The target is TsaE, a bacterial tRNA threonylcarbamoyladenosine biosynthesis protein.

Target sequence: MRTHTVISESTADTESWAGNLAGLLQPGDVLALDGDLGAGKTAFVAGVAKALGVKGQVASPTFTLLRDHEAGEKRIALYHFDAYRISGAEEWYELGFDEYLAEGGVAAIEWAERIAKTLPPETIWINLEWLDENRRRITISWSDDRPFHECFTN

Starting minibinder sequence: GLTIAEWSAKMRREVYPLIRDIPRYSRKHHPQHPTVLSFDPDAMEVALDIAVPADDPEFQALYDAYEAAVAELRAQR

Computed backbone of the complex, before any changes:
């Protein structure tokens, strides 16, 4: 596993970093987002969605579990999950979300730690840490066979 | 009426299989139709926002079963 950490200076910067990562995503990739409320998880997903050119607005209302975004320009759908209210792996399986991930889009899962044991080992982990009102620390973890280090050259 | 725990247990037994099956069917047969699933256990509410094609009676039957199951739980709320 490789890791990389950046400091995001704004919501727009967070979206830009997410977009750079999204340029390297492939069908079937899973993005697991971890971080406290307000740490920028939804802004990160918005950056991914914009870079993939998917249809529909990215939002994470308190009670939405799943929003399926039809593929657009990049021909890769985005499956946006929020696991905040999911009790754990058993409920995730009961909803069929593991089978949903096999559908060949990109999955972006907020609060993914709640269902971490269900996720494939190639899952790309994104941790967002609130530093102050404008800044976030973003840590990205991925398997060694992926080229995500290329997103972070200055 | 039902407690939140009893409602949640009934949701998992009676509604979750349909929430599993309908979006899977929709993506396989109607990939242009996005899905939004919302779940508020404190209000005992679930919403599956999905387009049901008029020319697919198997999809309509699945959706009708979902609507019936949800309506029954709302009546017990």
């Amino acid at each position: 596993m490789r890791t990389h950490t950046v400091i995001s200076e704004s919501t727009a910067d967070t979206e830009s970093w997410a977009g750079n990562l999204a340029g390297l995503l492939q069908p079937g990739d899973v993005l697991a987002l971890d971080g406290d409320l307000g740490a920028g998880k939804t802004a990160f997903v918005a950056g991914v969605a914009k870079a993939l050119g998917v249809k529909g607005q990215v939002a994470s209302p308190t009670f939405t579990l799943l929003r399926d975004h039809e593929a657009g320009e990049k021909r890769i759908a985005l499956y946006h999950f929020d696991a905040y209210r999911i009790s754990g792996a058993e409920e995730w399986y009961e909803l069929g979300f593991d089978e949903y991930l096999a559908e060949g889009g990109v999955a972006a899962i907020e609060w993914a730690e709640r269902i971490a044991k269900t996720l494939p080992p190639e899952t790309i982990w994104i941790n967002l840490e609130w530093l102050d009102e404008n800044r976030r620390r973003i840590t990205i973890s991925w398997s060694d066979d992926r080229p995500f280090h290329e997103c972070f050259t200055n | 009426g039902l407690t939140i725990a009893e409602w949640s247990a009934k949701m998992r037994r009676e509604v979750y299989p349909l929430i599993r099956d309908i979006p899977r069917y929709s993506r396989k047969h109607h990939p242009q139709h996005p899905t939004v699933l919302s779940f508020d256990p404190d209000a005992m509410e679930v919403a599956l926002d999905i387009a049901v094609p008029a020319d697919d009676p198997e999809f309509q039957a699945l959706y009708d079963a979902y609507e019936a199951a949800v309506a029954e739980l709302r009546a017990q709320r």

However plausible they look, the structures and binding effects described here are computed predictions, not measurements.

Round 1. The starting binder is our template, meaning the best design so far. Its R27, in the first helix, lies against target Y79, hydrogen-bonds to Y100 and forms a salt bridge with E103. If we make R27A, do we lose predicted affinity?

Result: Yes, it falls steeply, and no reliable bound pose emerges. Alanine has neither arginine's reach nor its charge, so the replacement probably removes an anchor.

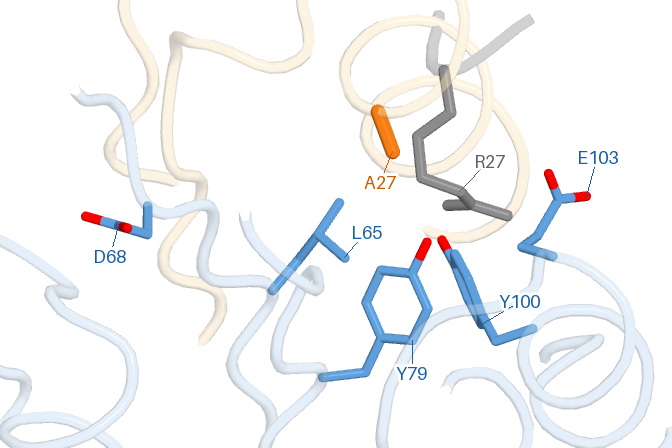
R27A near target L65, D68, Y79, Y100 and E103, with the old side chain gray, the new one orange and target residues blue. The close-ups each come from a single predicted structure, whose polar contacts are dashed; some don't hold up in repeat predictions, and the text doesn't count them.

Round 2. The binder's helical P23 rests on target Y100, its loop residue P34 grazes target D68, and its strand residue T35 pairs with the backbone of that aspartate. What happens to modelled affinity when P23I, P34Y and T35Y are introduced?

Result: It drops sharply, leaving the binder's placement uncertain. Adjacent tyrosines may crowd the start of the strand, and losing prolines may alter the backbone, but these effects cannot be separated.

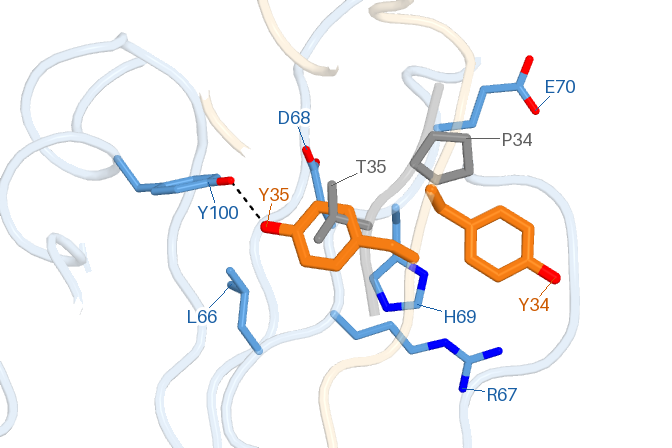
T35Y and P34Y with target L66, R67, D68, H69, E70 and Y100.

Round 3. Binder R12, in the helix, forms a salt bridge with target E94, and loop residue Q32 brushes target E70. Strand residue L37 bonds to the backbone of target L65 and L66 and nestles against L65 and F97. Is predicted binding diminished in the R12H, Q32L, L37H variant?

Result: Yes, greatly, and no dependable complex is modelled. Polar histidine at a greasy contact is one plausible cause, and losing arginine's charge is another.

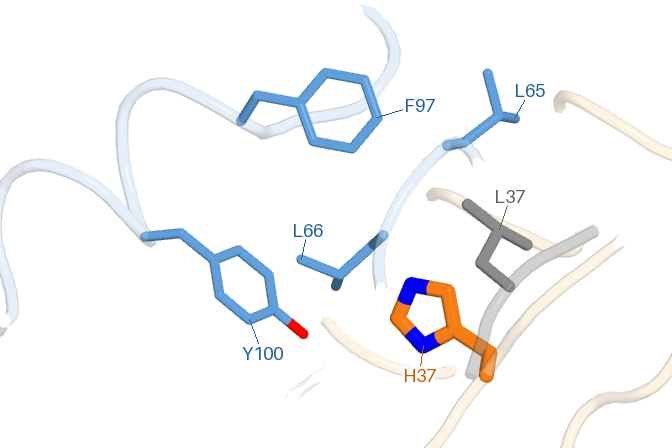
L37H beside target L65, L66, F97 and Y100.

Round 4. The binder's helical R20 lies across target L95 and G96, its R27 reaches target Y79, Y100 and E103, and its strand residue V36 touches target R67. Gain, loss or no change in computed affinity from R20L, R27I and V36L?

Result: A large loss, with no trustworthy pose. Isoleucine cannot make the polar bonds of R27, which in light of round 1 may be explanation enough, though the other replacements could contribute.

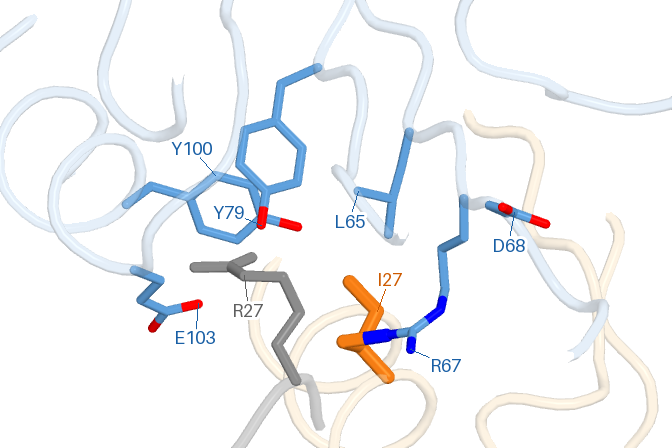
R27I with target L65, R67, D68, Y79, Y100 and E103.

Round 5. R20H changes the binder residue covering target L95 and G96, while P34Y and T35H change those beside target D68. Where does this variant stand relative to the template in predicted binding?

Result: Far behind, so the starting design remains the template. The bound arrangement is too uncertain to supply a reason. P34Y also appears in round 2, which makes it a suspect, but neither round isolates it.

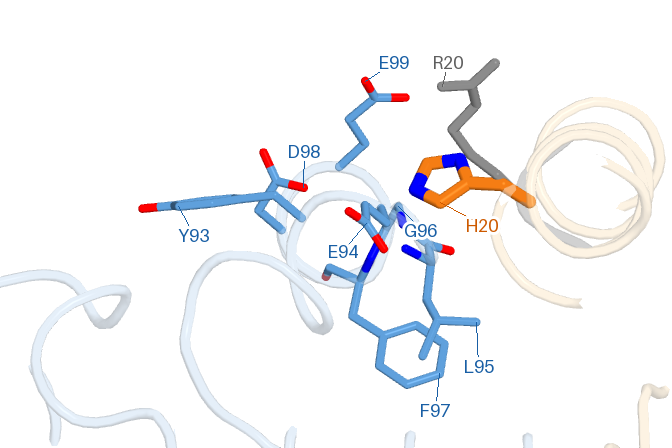
R20H, laid onto the template's pose, with target Y93, E94, L95, G96, F97, D98 and E99.

Round 6. In the binder's strand, F39 pairs with the backbone of target F63 and leans on L65, while D40 touches target F63. The binder's helical S8 has no lasting target contact. If we make S8K, F39I and D40N, do we lose predicted affinity?

Result: No, we gain a great deal, and this variant becomes the template. I39 and N40 keep the old contacts, K8 still has no steady partner, and binder S38 gains a hydrogen bond to target T64. A smaller, strand-favoring isoleucine may help the strand settle, although the credit belongs to the replacements as a group.

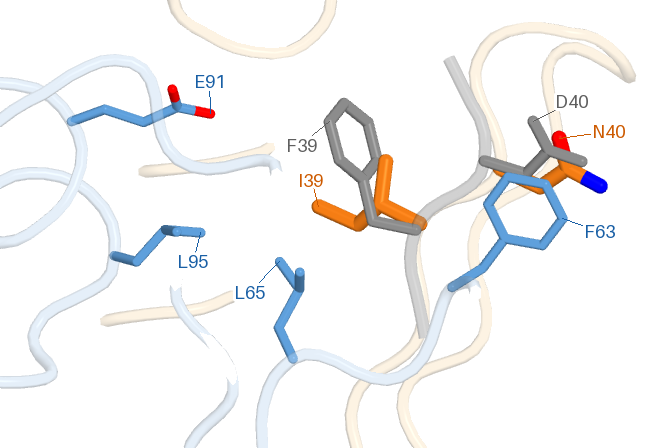
F39I and D40N near target F63, L65, E91 and L95.

Round 7. The binder's helical R24 forms a salt bridge with target E99, its T35 pairs with target D68, and its N40 touches target F63. What happens to computed affinity with R24K, T35V and N40D?

Result: It holds about steady, and the template stays. All these contacts persist, presumably because lysine keeps the charge and valine suits a strand. Restoring D40 at no evident cost hints that it was not what changed most usefully in round 6, unless effects cancel here.

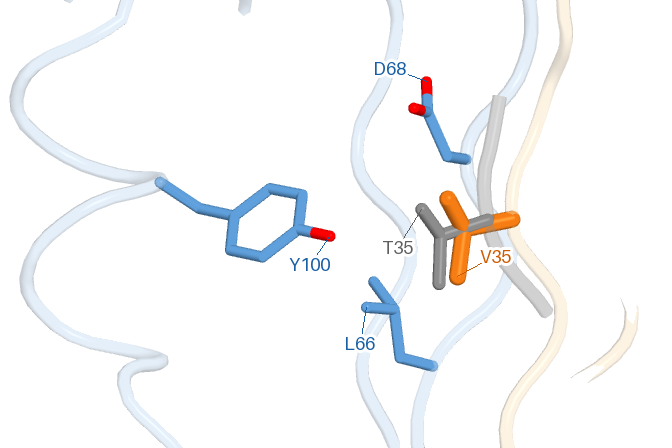
T35V with target L66, D68 and Y100.

Round 8. The binder's helical I19 just reaches target L95. Its T35 and I39 bond to the backbone of target D68 and F63 respectively, with I39 also against target L65. Is modelled binding diminished in the I19W, T35R, I39V variant?

Result: Yes, severely. W19 contacts target L95 and F97, while binder L37 loses F97. R35 sits close to the like charge of target R67, and V39 now bonds to target T62 and rests on F63. Repulsion and the bulky tryptophan may together disturb the strand pairing.

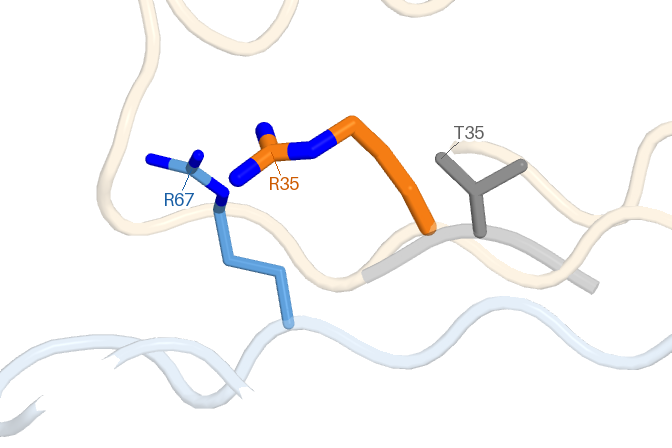
T35R beside target R67, with the old binder laid onto the new pose.

Round 9. Binder H33, in the loop before the strand, makes only glancing contact with target D68. Gain, loss or no change in predicted affinity from H33I?

Result: Gain, and H33I joins the template. I33 has equally little contact with D68, so the contacts do not explain the improvement. An effect on the loop's shape is one possibility.

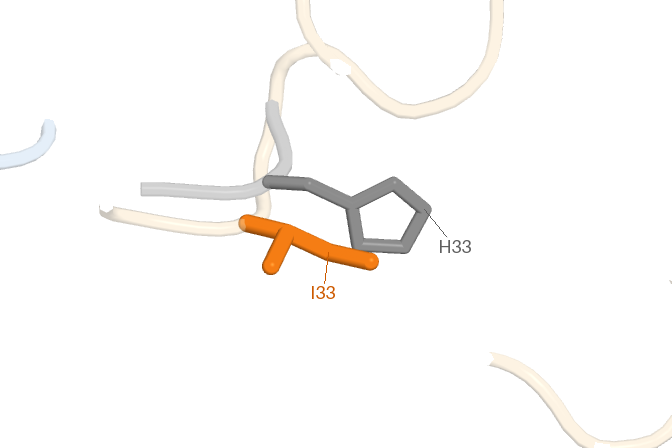
H33I, with no target residue near enough to be drawn.

Round 10. The binder's helical Y16 hydrogen-bonds to target E91 and lies against E91, E94 and L95. Where does Y16M stand relative to the template in expected binding?

Result: Far behind, without a credible docked position. Methionine is hydrophobic but offers neither a flat ring nor a hydroxyl, suggesting that greasiness alone is insufficient on this partly acidic target helix.

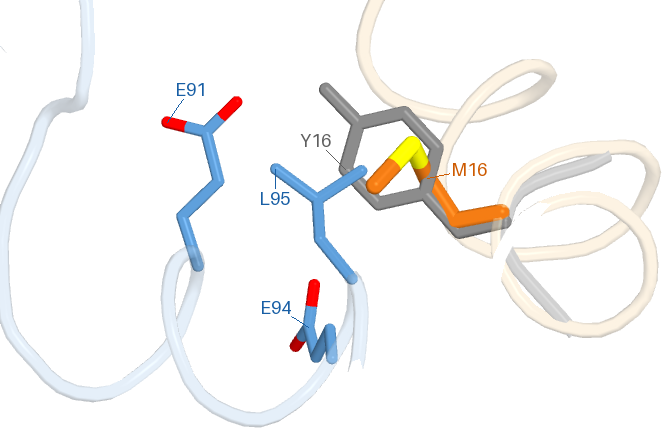
Y16M, placed on the template's pose, with target E91, E94 and L95.

Round 11. In the template, R24 and R27 both pair with the charge of target E99, and R27 also bonds to target Y100 and E103. Strand residue S38 hydrogen-bonds to target T64. If we make R24K, R27F and S38Q, do we lose computed affinity?

Result: Yes, it falls a long way, and the pose is unresolved. R24K appears tolerated in round 7, so suspicion rests on uncharged F27 facing glutamates, and perhaps on the longer Q38.

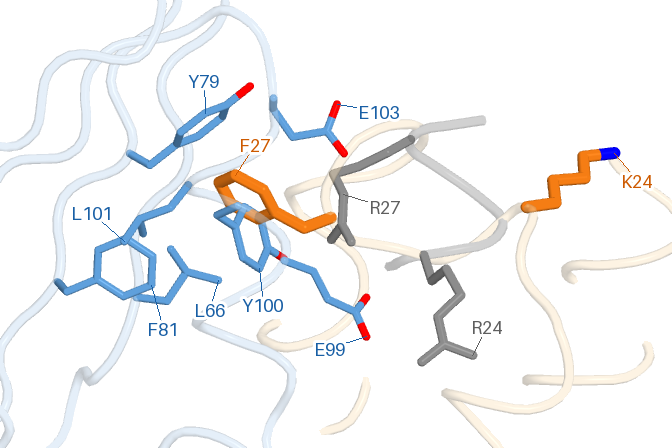
R27F and R24K, overlaid on the template's pose, with target L66, Y79, F81, E99, Y100, L101 and E103.

Round 12. Binder R24 and R27 engage the target's acidic patch at E99 and E103, while binder L37 sits on target L65 and F97. What happens to predicted affinity when R24V, R27V and L37N are introduced?

Result: It plunges, and the binder cannot be placed with confidence. Valines cannot form salt bridges and asparagine poorly matches a hydrophobic surface, so helix and strand may both lose their hold.

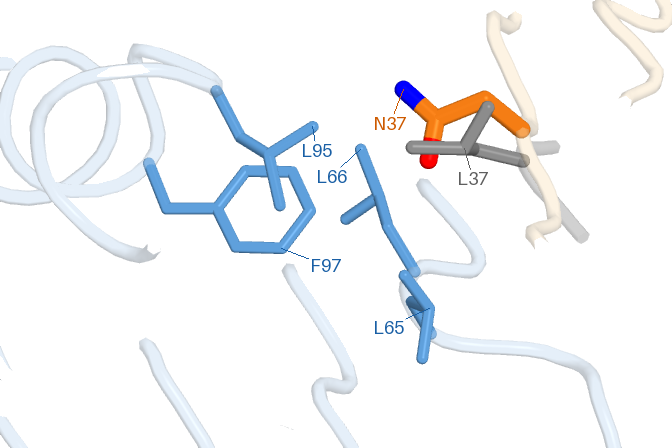
L37N, set on the template's pose, with target L65, L66, L95 and F97.

Round 13. Binder I39 meets target F63 through its backbone and target L65 through its side chain. Is computed binding diminished in the I39N variant?

Result: Yes, by a wide margin. N39 retains these contacts, but binder S38 loses its bond to target T64, and binder P34 comes away from target D68. Asparagine is polar and less suited to strands, so it probably seats this segment less well.

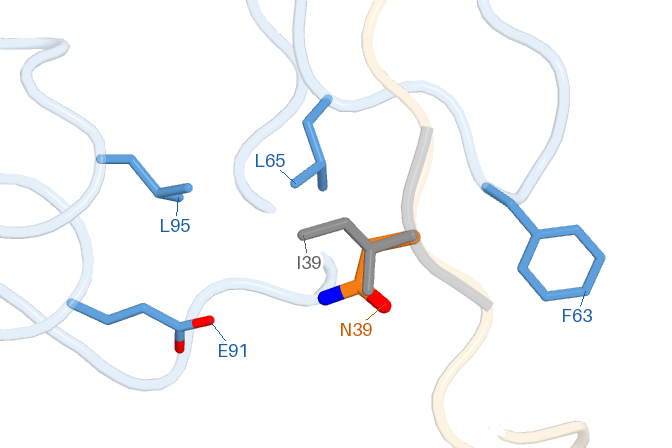
I39N near target F63, L65, E91 and L95.

Round 14. Binder P23 skims target Y100, binder R24 pairs with target E99, and binder N40 rests on target F63. Gain, loss or no change in modelled affinity from P23V, R24Y and N40W?

Result: A heavy loss. V23 contacts target G96 and Y100, Y24 touches target E99 without a salt bridge, and W40 lies on target F63. Elsewhere, binder R12 gains a salt bridge to target E90, I19 settles on target L95, and R20 bonds to the backbone of target Y93. However, binder R27 loses its polar bonds to target E99, Y100 and E103. The added contacts apparently cannot repay what positions 24 and 27 give up.

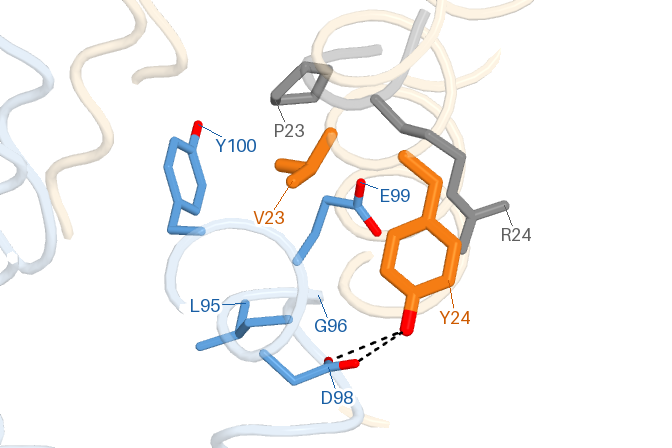
P23V and R24Y with target L95, G96, D98, E99 and Y100.

Round 15. Binder Y16 covers target E91, E94 and L95 and hydrogen-bonds to E91. Where does Y16Q stand relative to the template in predicted binding?

Result: Far behind. The binder adopts a different pose, with Q16 only brushing target L95, G96, F97 and Y100. Glutamine can hydrogen-bond and methionine can pack, yet neither substitutes for tyrosine, suggesting a need for the ring, perhaps together with its hydroxyl.

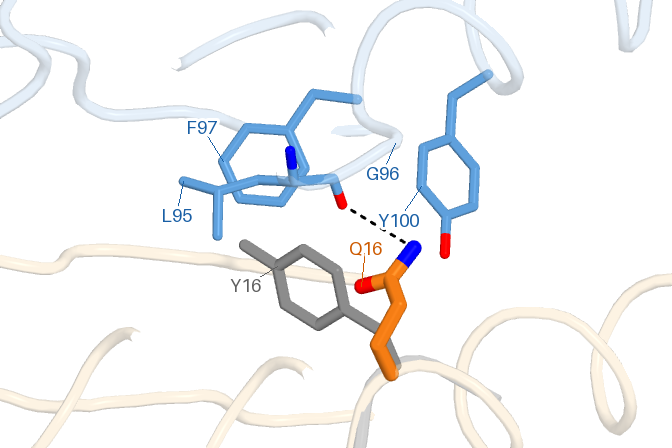
Y16Q with target L95, G96, F97 and Y100, the old binder superimposed on the new pose.

Round 16. In the binder's strand, V36 leans on target R67. If we make V36I, do we lose predicted affinity?

Result: No, it is roughly kept, and the template is unchanged. I36 touches the same arginine. Both side chains are beta-branched and suit a strand, and the extra carbon seems to add little.

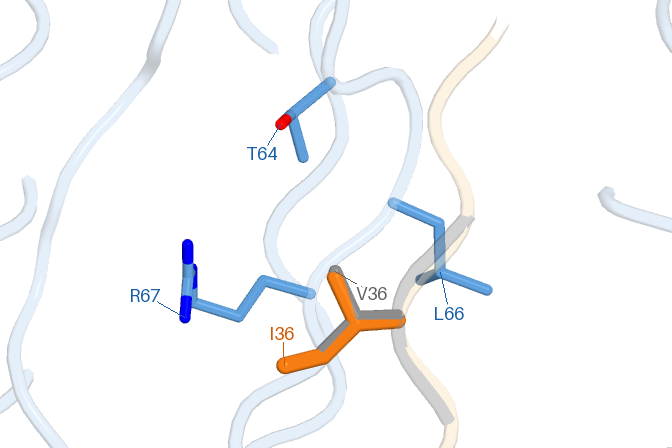
V36I beside target T64, L66 and R67.

The best design in the series is the round 9 variant, carrying S8K, H33I, F39I and D40N. Its interface is confidently modelled, and its predicted binding is far better than that of the start.

Final sequence: GLTIAEWKAKMRREVYPLIRDIPRYSRKHHPQIPTVLSINPDAMEVALDIAVPADDPEFQALYDAYEAAVAELRAQR

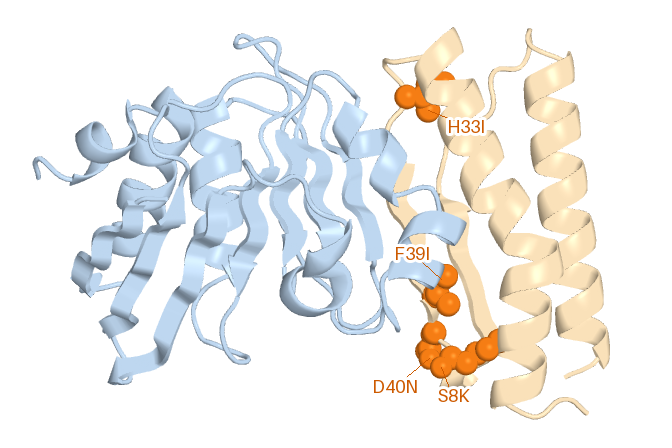
The whole final complex, with the target pale blue, the binder pale orange and side chains that differ from the start as orange spheres.

The predictions favor a binder that holds TsaE with both a helix and a strand. On the helix, the clearest preferences are tyrosine at 16, against target E91, E94 and L95, and arginine at 27, reaching target E99, Y100 and E103. Position 24 appears to accept arginine or lysine opposite target E99. Binder R12 and R20 add contacts at target E94 and at L95 and G96 respectively, though their individual worth is untested.

Along the strand, the predictions favor backbone pairing with target F63, L65, L66 and D68, supported by leucine at 37 and isoleucine at 39 against target L65, and serine at 38 bonding to target T64. Threonine or valine seems acceptable at 35, as does valine or isoleucine at 36, and isoleucine is preferred to histidine at loop position 33. They disfavor trading away Y16 or R27 and placing asparagine at 39. Less certainly, since the evidence comes from combined replacements, they also disfavor polar residues at 37 and bulky or positively charged ones at the strand's entrance, near target R67.